A leucine sits amid the binding site on the DUF1311 domain-containing protein from Massilia atriviolacea, where alanine, phenylalanine and isoleucine side chains of the starting minibinder converge on it. All structures and binding effects here are computational predictions, with no experimental measurements behind them.

Target sequence: MNVPAMKYLLLSIALFAGAAARAEPPMSESMIRAVATKMGTTPAEVRRRIGADRCERVVDEMIGCSTVYLRANEIRMEEQLARAQQRLPDAKEREKLDRAQQAWIAFRDASCAYQERAHAGRTAYPLMETACQSLMTEERTRTLRGYADCRSQGC

Starting binder: SAKEKVEKIKKERKKLEKEVVKEAEKAIKNKDKKGLKEVEKYADKKEDELDEELAKIFYKVIKQIPKLMKNGKATTMDELLEVVKV

In silico complex, binder last:
């Protein structure tokens, strides 16, 4: 018996290498662990959800993948919040930033629920609500980075 | 663009809703209980197909939000939908 798997394997590697060259970078292992902790699950489960073939097959898998990406965005936001907190030596100033952040989280969730209300109960609704939350979370990350990077007293 | 595809899906949905209402009214007028059930199944199937297409678009948007927003390349959902390829 010849080894036709070798020829097929080489063809598969060439096609995969081309796709991989244009694909988005995979999530780092440190981010996978952080997301798993935030979600109360395992790194293996996070990897399972974001597997490339699973994320585009059916809507339930897209929802699971998109939730992982939202949690990753929230972790990046929380990193900037921590950096901004580290700039504030006064506990009362840190408390003001914490209260602003908690109010913003409530605003994000309510705003996205209102904005996407016409789709409530439909199959695509969780993706549309998650997209809204992801966009707002990235905006907040920029604001918090600005606080964290500010070197003047009026920040 | 993703925005063009979302608008096309919205138009298809409006067309579907008009078609379903028309066929449902016909079935009711004719006292056709089987026909009404068939219209409901058809509508559910078509709405699920449109929702699956919409979900794929927003999933692609979600993946790209950090990259596209990093340098202010896109700042709103409309801008994201314009630049995301589907």
């Amino acid at each position: 018996m010849n080894v036709p798997a070798m020829k097929y394997l080489l063809l598969s590697i060439a096609l995969f290498a081309g796709a991989a060259a244009r694909a988005e970078p995979p999530m780092s292992e440190s981010m996978i662990r952080a997301v798993a902790t935030k979600m109360g699950t395992t790194p293996a489960e996070v990897r399972r959800r974001i597997g490339a073939d699973r994320c585009e097959r059916v809507v339930d898998e897209m929802i699971g993948c998109s939730t992982v990406y939202l949690r990753a965005n929230e972790i990046r936001m929380e990193e900037q919040l921590a950096r901004a907190q580290q700039r504030l030596p006064d506990a009362k100033e840190r408390e003001k930033l914490d209260r602003a952040q908690q109010a913003w989280i409530a605003f994000r969730d309510a705003s996205c629920a209102y904005q996407e209300r016409a789709h409530a109960g439909r199959t695509a609704y969780p993706l549309m609500e998650t997209a809204c939350q992801s966009l707002m979370t990235e905006e907040r990350t920029r604001t918090l980075r600005g606080y964290a990077d500010c070197r003047s007293q009026g920040c | 663009s993703a925005k063009e595809k979302v608008e096309k899906i919205k138009k298809e949905r409006k067309k579907l809703e008009k078609e379903v209402v028309k066929e449902a009214e016909k079935a009711i007028k004719n006292k056709d209980k089987k026909g009404l059930k068939e219209v409901e199944k058809y509508a559910d199937k078509k709405e699920d197909e449109l929702d699956e297409e919409l979900a794929k678009i927003f999933y692609k948007v979600i993946k790209q939000i950090p990259k596209l927003m990093k340098n202010g390349k896109a700042t709103t959902m409309d801008e994201l939908l314009e630049v995301v390829k589907v």

That leucine is the target's Leu127. Each trial makes one or two swaps in the parent, meaning the best design so far. Swapped residues always belong to the binder and lie on its second helix unless noted.

The first trial is D48F+A55S. Asp48 grazes the target's Thr123, while Ala55 nestles against its Val59, Ala124 and Leu127. The calculation strongly disfavors the pair and finds no reliable binding arrangement. A serine hydroxyl may be unwelcome among these nonpolar neighbors, though the new phenylalanine could equally be responsible.

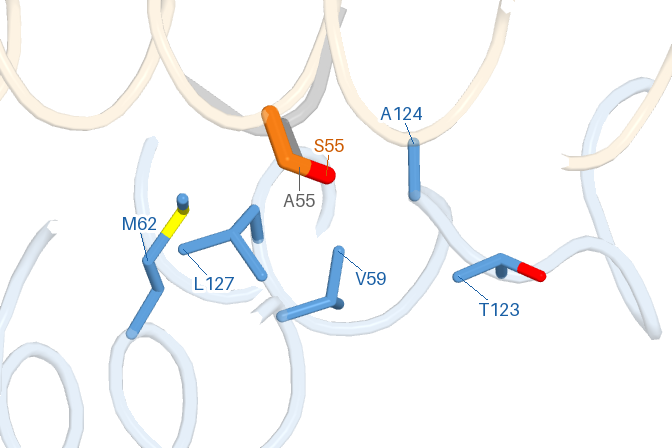
A55S on the parent's pose, with the old side chain gray, the new one orange, and target residues including Val59, Ala124 and Leu127 blue. Only one of the repeated predictions is pictured each time, with dashes for its possible hydrogen bonds; the discussion ignores those that don't recur across predictions.

In I62H+K70R, the isoleucine being replaced lies against the target's Ser66, Leu127, Thr130 and Ala131, and Lys70 has no lasting partner. These swaps are predicted to destabilize the complex greatly. His62 hydrogen-bonds to target Ser134 but leaves Leu127, and Arg70 approaches the like-charged target Arg76. Either lost hydrophobic packing or repulsion could outweigh the new bond.

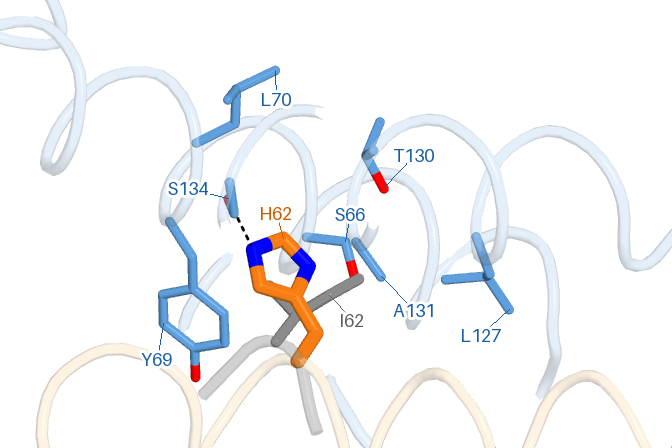
I62H beside target Ser66, Leu127, Thr130, Ala131 and Ser134.

K63R+G72I alters Lys63, which forms a salt bridge with target Glu56 and leans on target Tyr69, and a loop glycine that brushes target Arg142. This variant is heavily disfavored, and its placement is uncertain. Arginine keeps the charge but changes its geometry, while isoleucine may strain a loop that needs glycine's flexibility.

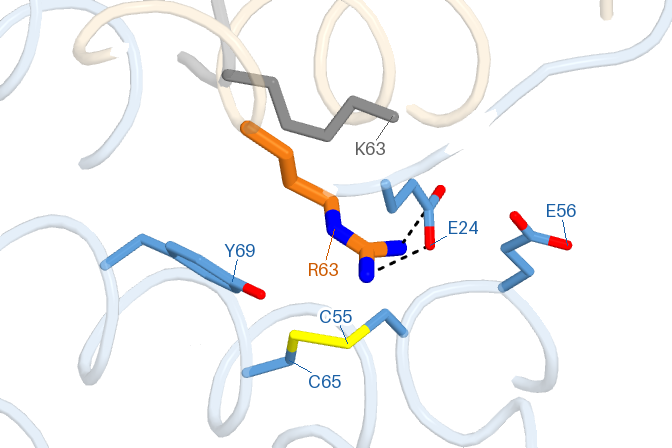
K63R near target Glu56 and Tyr69.

Next comes R13E+A55L. Arg13, on the first helix, touches the target's similarly charged Arg122, and Ala55 occupies its niche by Leu127. A large destabilization is predicted, with no dependable pose. The charge reversal should suit Arg122, so crowding by leucine is a plausible cause, although neither swap is tested alone.

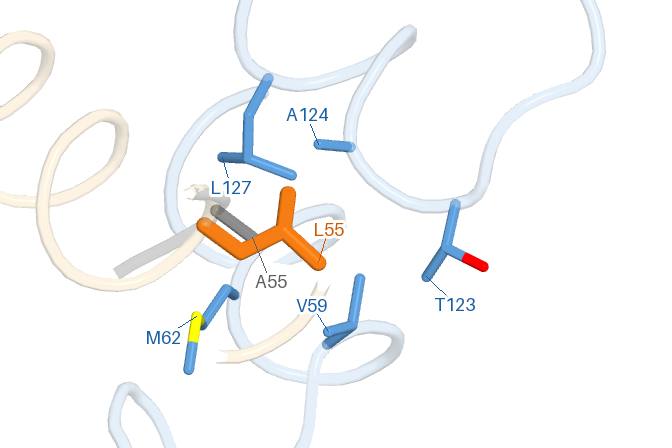
A55L on the parent's pose, among target Val59, Ala124 and Leu127.

I65W replaces an isoleucine resting on the target's Ser134, Leu135 and Glu138. The calculation disfavors it by a wide margin and cannot place the binder with confidence. Here a single swap is responsible, and the rigid indole is probably too bulky for the space.

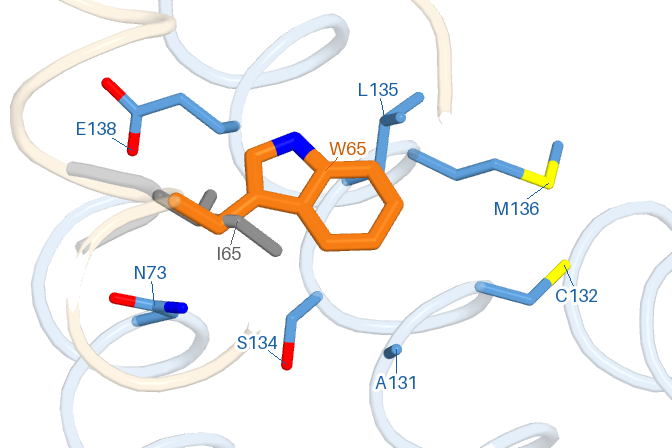
I65W on the parent's pose, by target Ser134, Leu135 and Glu138.

Y59F removes the hydroxyl from a ring that contacts the target's Cys55, Glu56, Met62 and Cys65. It is predicted to stabilize the complex and becomes the parent. Phe59 keeps those neighbors and also reaches Leu127. A wholly nonpolar ring likely suits this sulfur-rich patch, where the hydroxyl had no evident hydrogen bond to repay its burial.

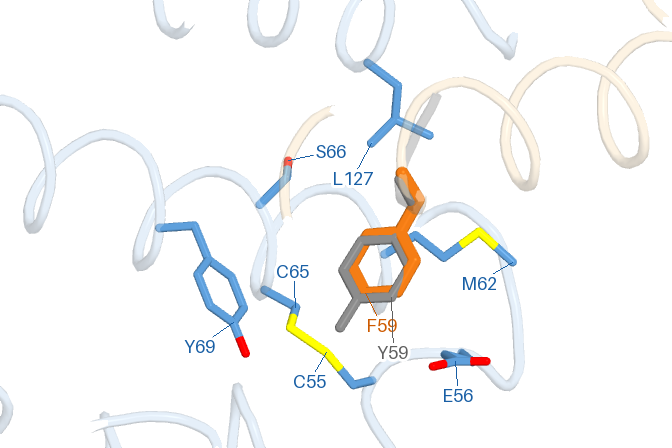
Y59F among target Cys55, Glu56, Met62, Cys65 and Leu127.

With E52W, a glutamate touching target Val59 becomes a large aromatic residue. The calculation disfavors this swap. Trp52 spreads over the target's Arg57, Val58, Val59 and Met62, but binder Ala55 loses contact with target Val59 and Ala124. The ring seems to gain surface at the edge by disturbing the central fit.

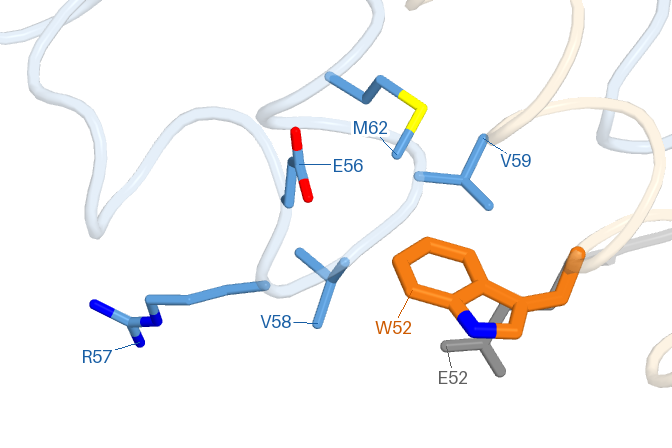
E52W against target Arg57, Val58, Val59 and Met62.

R13K+I65M changes both the arginine near target Arg122 and the isoleucine on target Ser134, Leu135 and Glu138. The pair is favored, and both swaps are carried forward. Lys13 remains near Arg122, and Met65 keeps the same partners. Elsewhere, binder Lys60 gains a salt bridge to target Glu56, while binder Asp51 loses its hydrogen bond to the backbone of target Thr123. Flexible methionine may settle in more easily, but the contacts do not single out a cause.

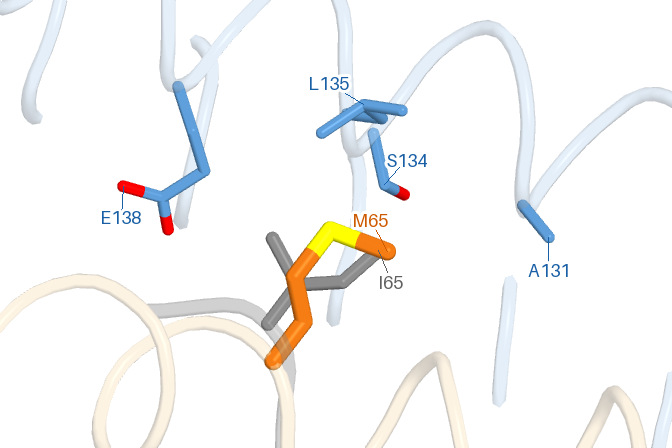
I65M beside target Ala131, Ser134, Leu135 and Glu138.

F59Y+L80A restores the hydroxyl to the ring by target Met62 and Leu127, and shortens Leu80, a third-helix residue in light contact with target Leu135. The result is strongly disfavored, with no trustworthy pose. Tyrosine was compatible with a defined complex in the starting design, so trimming Leu80 may add to the cost, perhaps by loosening the binder's own packing.

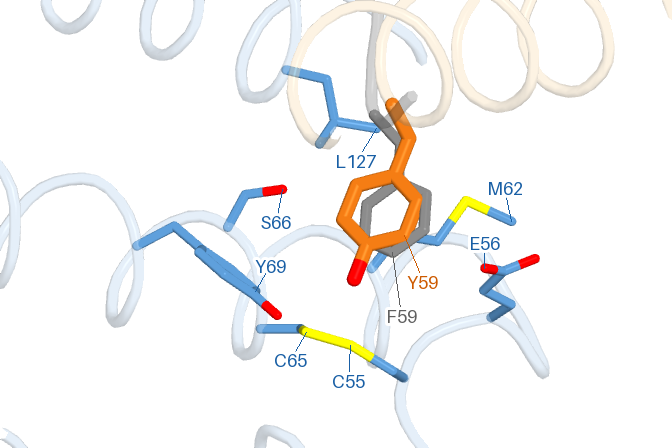
F59Y on the parent's pose, near target Cys55, Met62, Cys65 and Leu127.

In I62V+M65F, the original residues cover the target from Ser66 and Leu127 across to Leu135 and Glu138. Together the swaps are predicted to destabilize the complex severely, leaving its arrangement unresolved. Valine may leave a gap, and phenylalanine may meet the same difficulty as tryptophan.

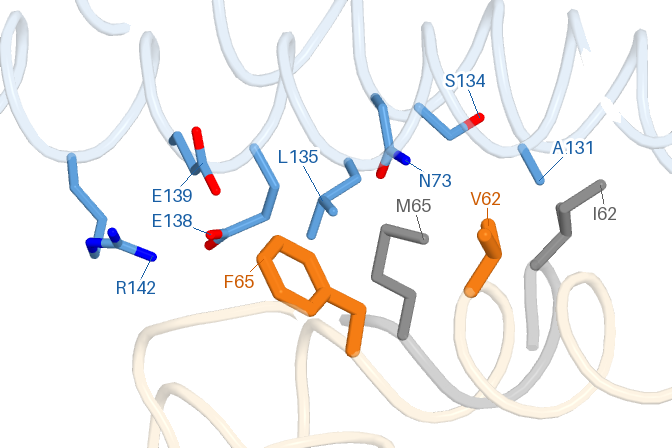
I62V+M65F, with target Ala131, Ser134, Leu135 and Glu138.

F58I+P66K replaces a phenylalanine lying across target Leu127, Met128 and Ala131, and a proline that skims target Asn73, Arg76 and Glu138. The calculation weighs heavily against this variant and settles on no clear pose. Isoleucine probably cannot cover the ring's footprint, and removing proline could also reshape the helix.

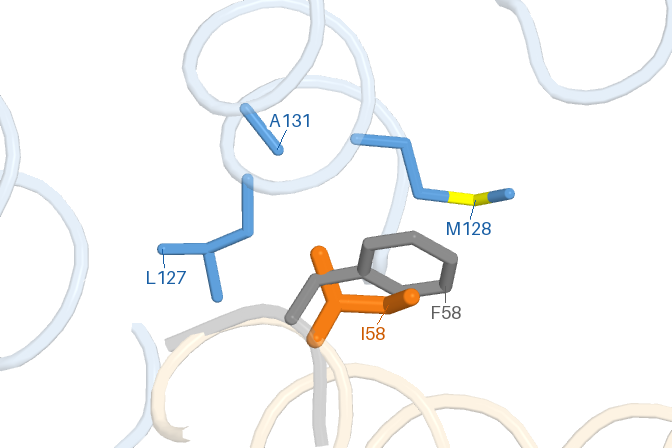
F58I on the parent's pose, over target Leu127, Met128 and Ala131.

E47K+M65R puts positive charges in place of Glu47, which touches target Arg122, and Met65, which rests on target Leu135 and its neighbors. The predicted destabilization is large, and no convincing pose emerges. Lysine could repel Arg122, while arginine may sit poorly against leucine even with Glu138 nearby.

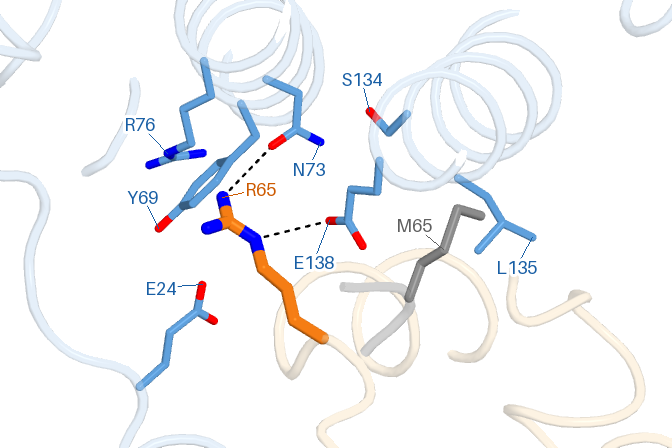
M65R near target Ser134, Leu135 and Glu138.

D51E+M69Y follows. Asp51 now forms a salt bridge with target Arg122 and touches Thr123. Met69 lies on target Leu135 and Glu138, with a backbone hydrogen bond to Arg142. The calculation favors the pair, which joins the parent. Glu51 trades its salt bridge for hydrogen bonds to target His119 and the Ala124 backbone, and binder Asp48 gains one to Thr123. Tyr69 gives up the Arg142 bond but extends to target Glu139. Longer reach at one end of the site and a broader side chain at the other may both contribute.

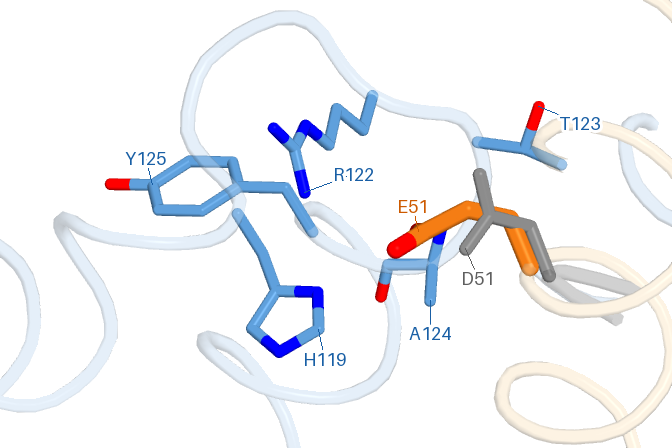
D51E among target His119, Arg122, Thr123 and Ala124.

F59Y+P66V changes the ring beside target Met62 and Leu127, along with the proline loosely touching target Asn73 and Glu138. It is sharply disfavored and cannot be positioned reliably. The hydroxyl is again a likely burden, and valine may disturb a backbone shape set by proline.

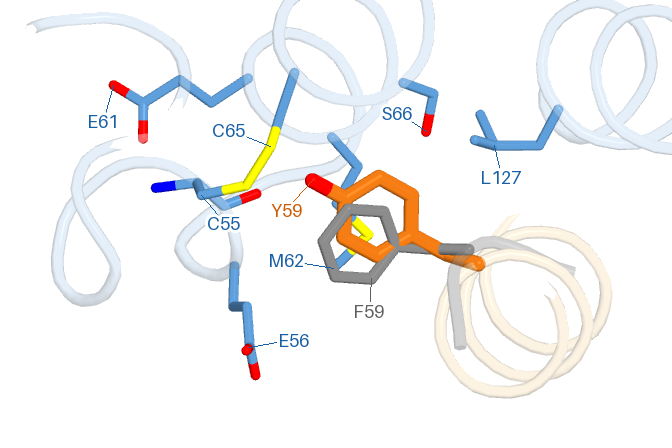
F59Y on the parent's pose, beside target Cys55, Glu56, Met62 and Leu127.

L54M+K56T alters Leu54, which sits against target Ala124 and Met128, and Lys56, which lies along target Met62. These swaps are predicted to destabilize the complex markedly. Met54 retains Ala124 but loses Met128, while Thr56 still touches Met62. The lost packing may matter, as may threonine's poorer fit in a helix.

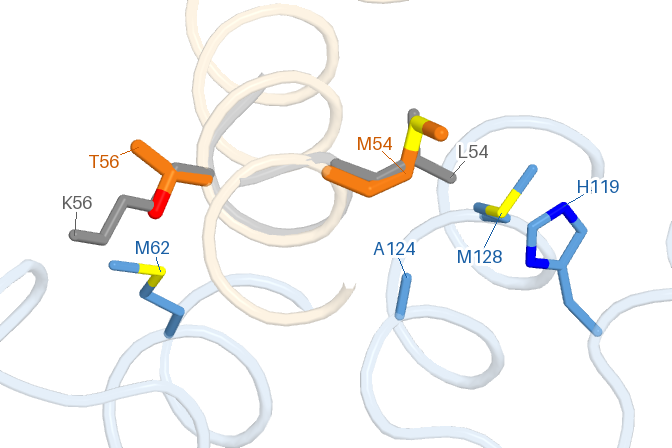
L54M+K56T with target Met62, His119, Ala124 and Met128.

The best design overall carries R13K+D51E+Y59F+I65M+M69Y. The calculation favors it greatly over the start and models its interface with confidence.

Final binder: SAKEKVEKIKKEKKKLEKEVVKEAEKAIKNKDKKGLKEVEKYADKKEDELEEELAKIFFKVIKQMPKLYKNGKATTMDELLEVVKV

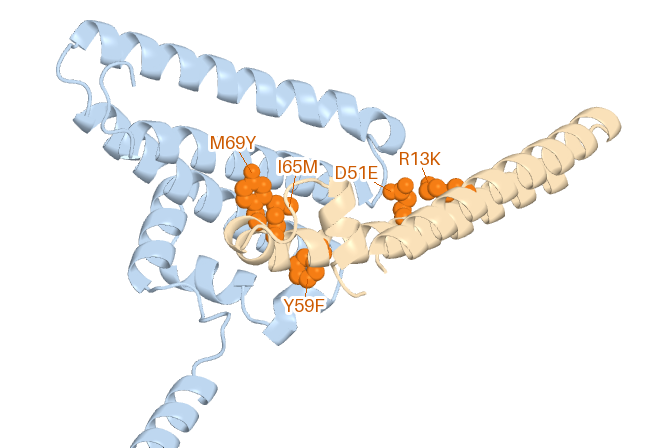
The whole final complex, with the target pale blue, the binder pale orange and side chains that differ from the start as orange spheres.

For this target, the predictions favor a helix with a closely fitted nonpolar face. The binder's Leu54, Ala55, Phe58, Phe59 and Ile62 cover the region around the target's Met62, Leu127 and Met128, with a small side chain at position 55 and a hydroxyl-free ring at 59. Further along, the binder's flexible Met65 and aromatic Tyr69 join its Met77 and Leu80 around target Leu135. Polar contacts border this face, with binder Glu47, Asp48 and Glu51 engaging the target from His119 to Ala124, and binder Lys63 pairing with target Glu56.

The clearest things to avoid are tryptophan at binder positions 52 and 65 and tyrosine at 59, each compared in a single swap. Paired swaps suggest, less firmly, that the predictions also disfavor polar or smaller replacements in the nonpolar face, extra bulk at 55, positive charge at 47 and the loss of Pro66.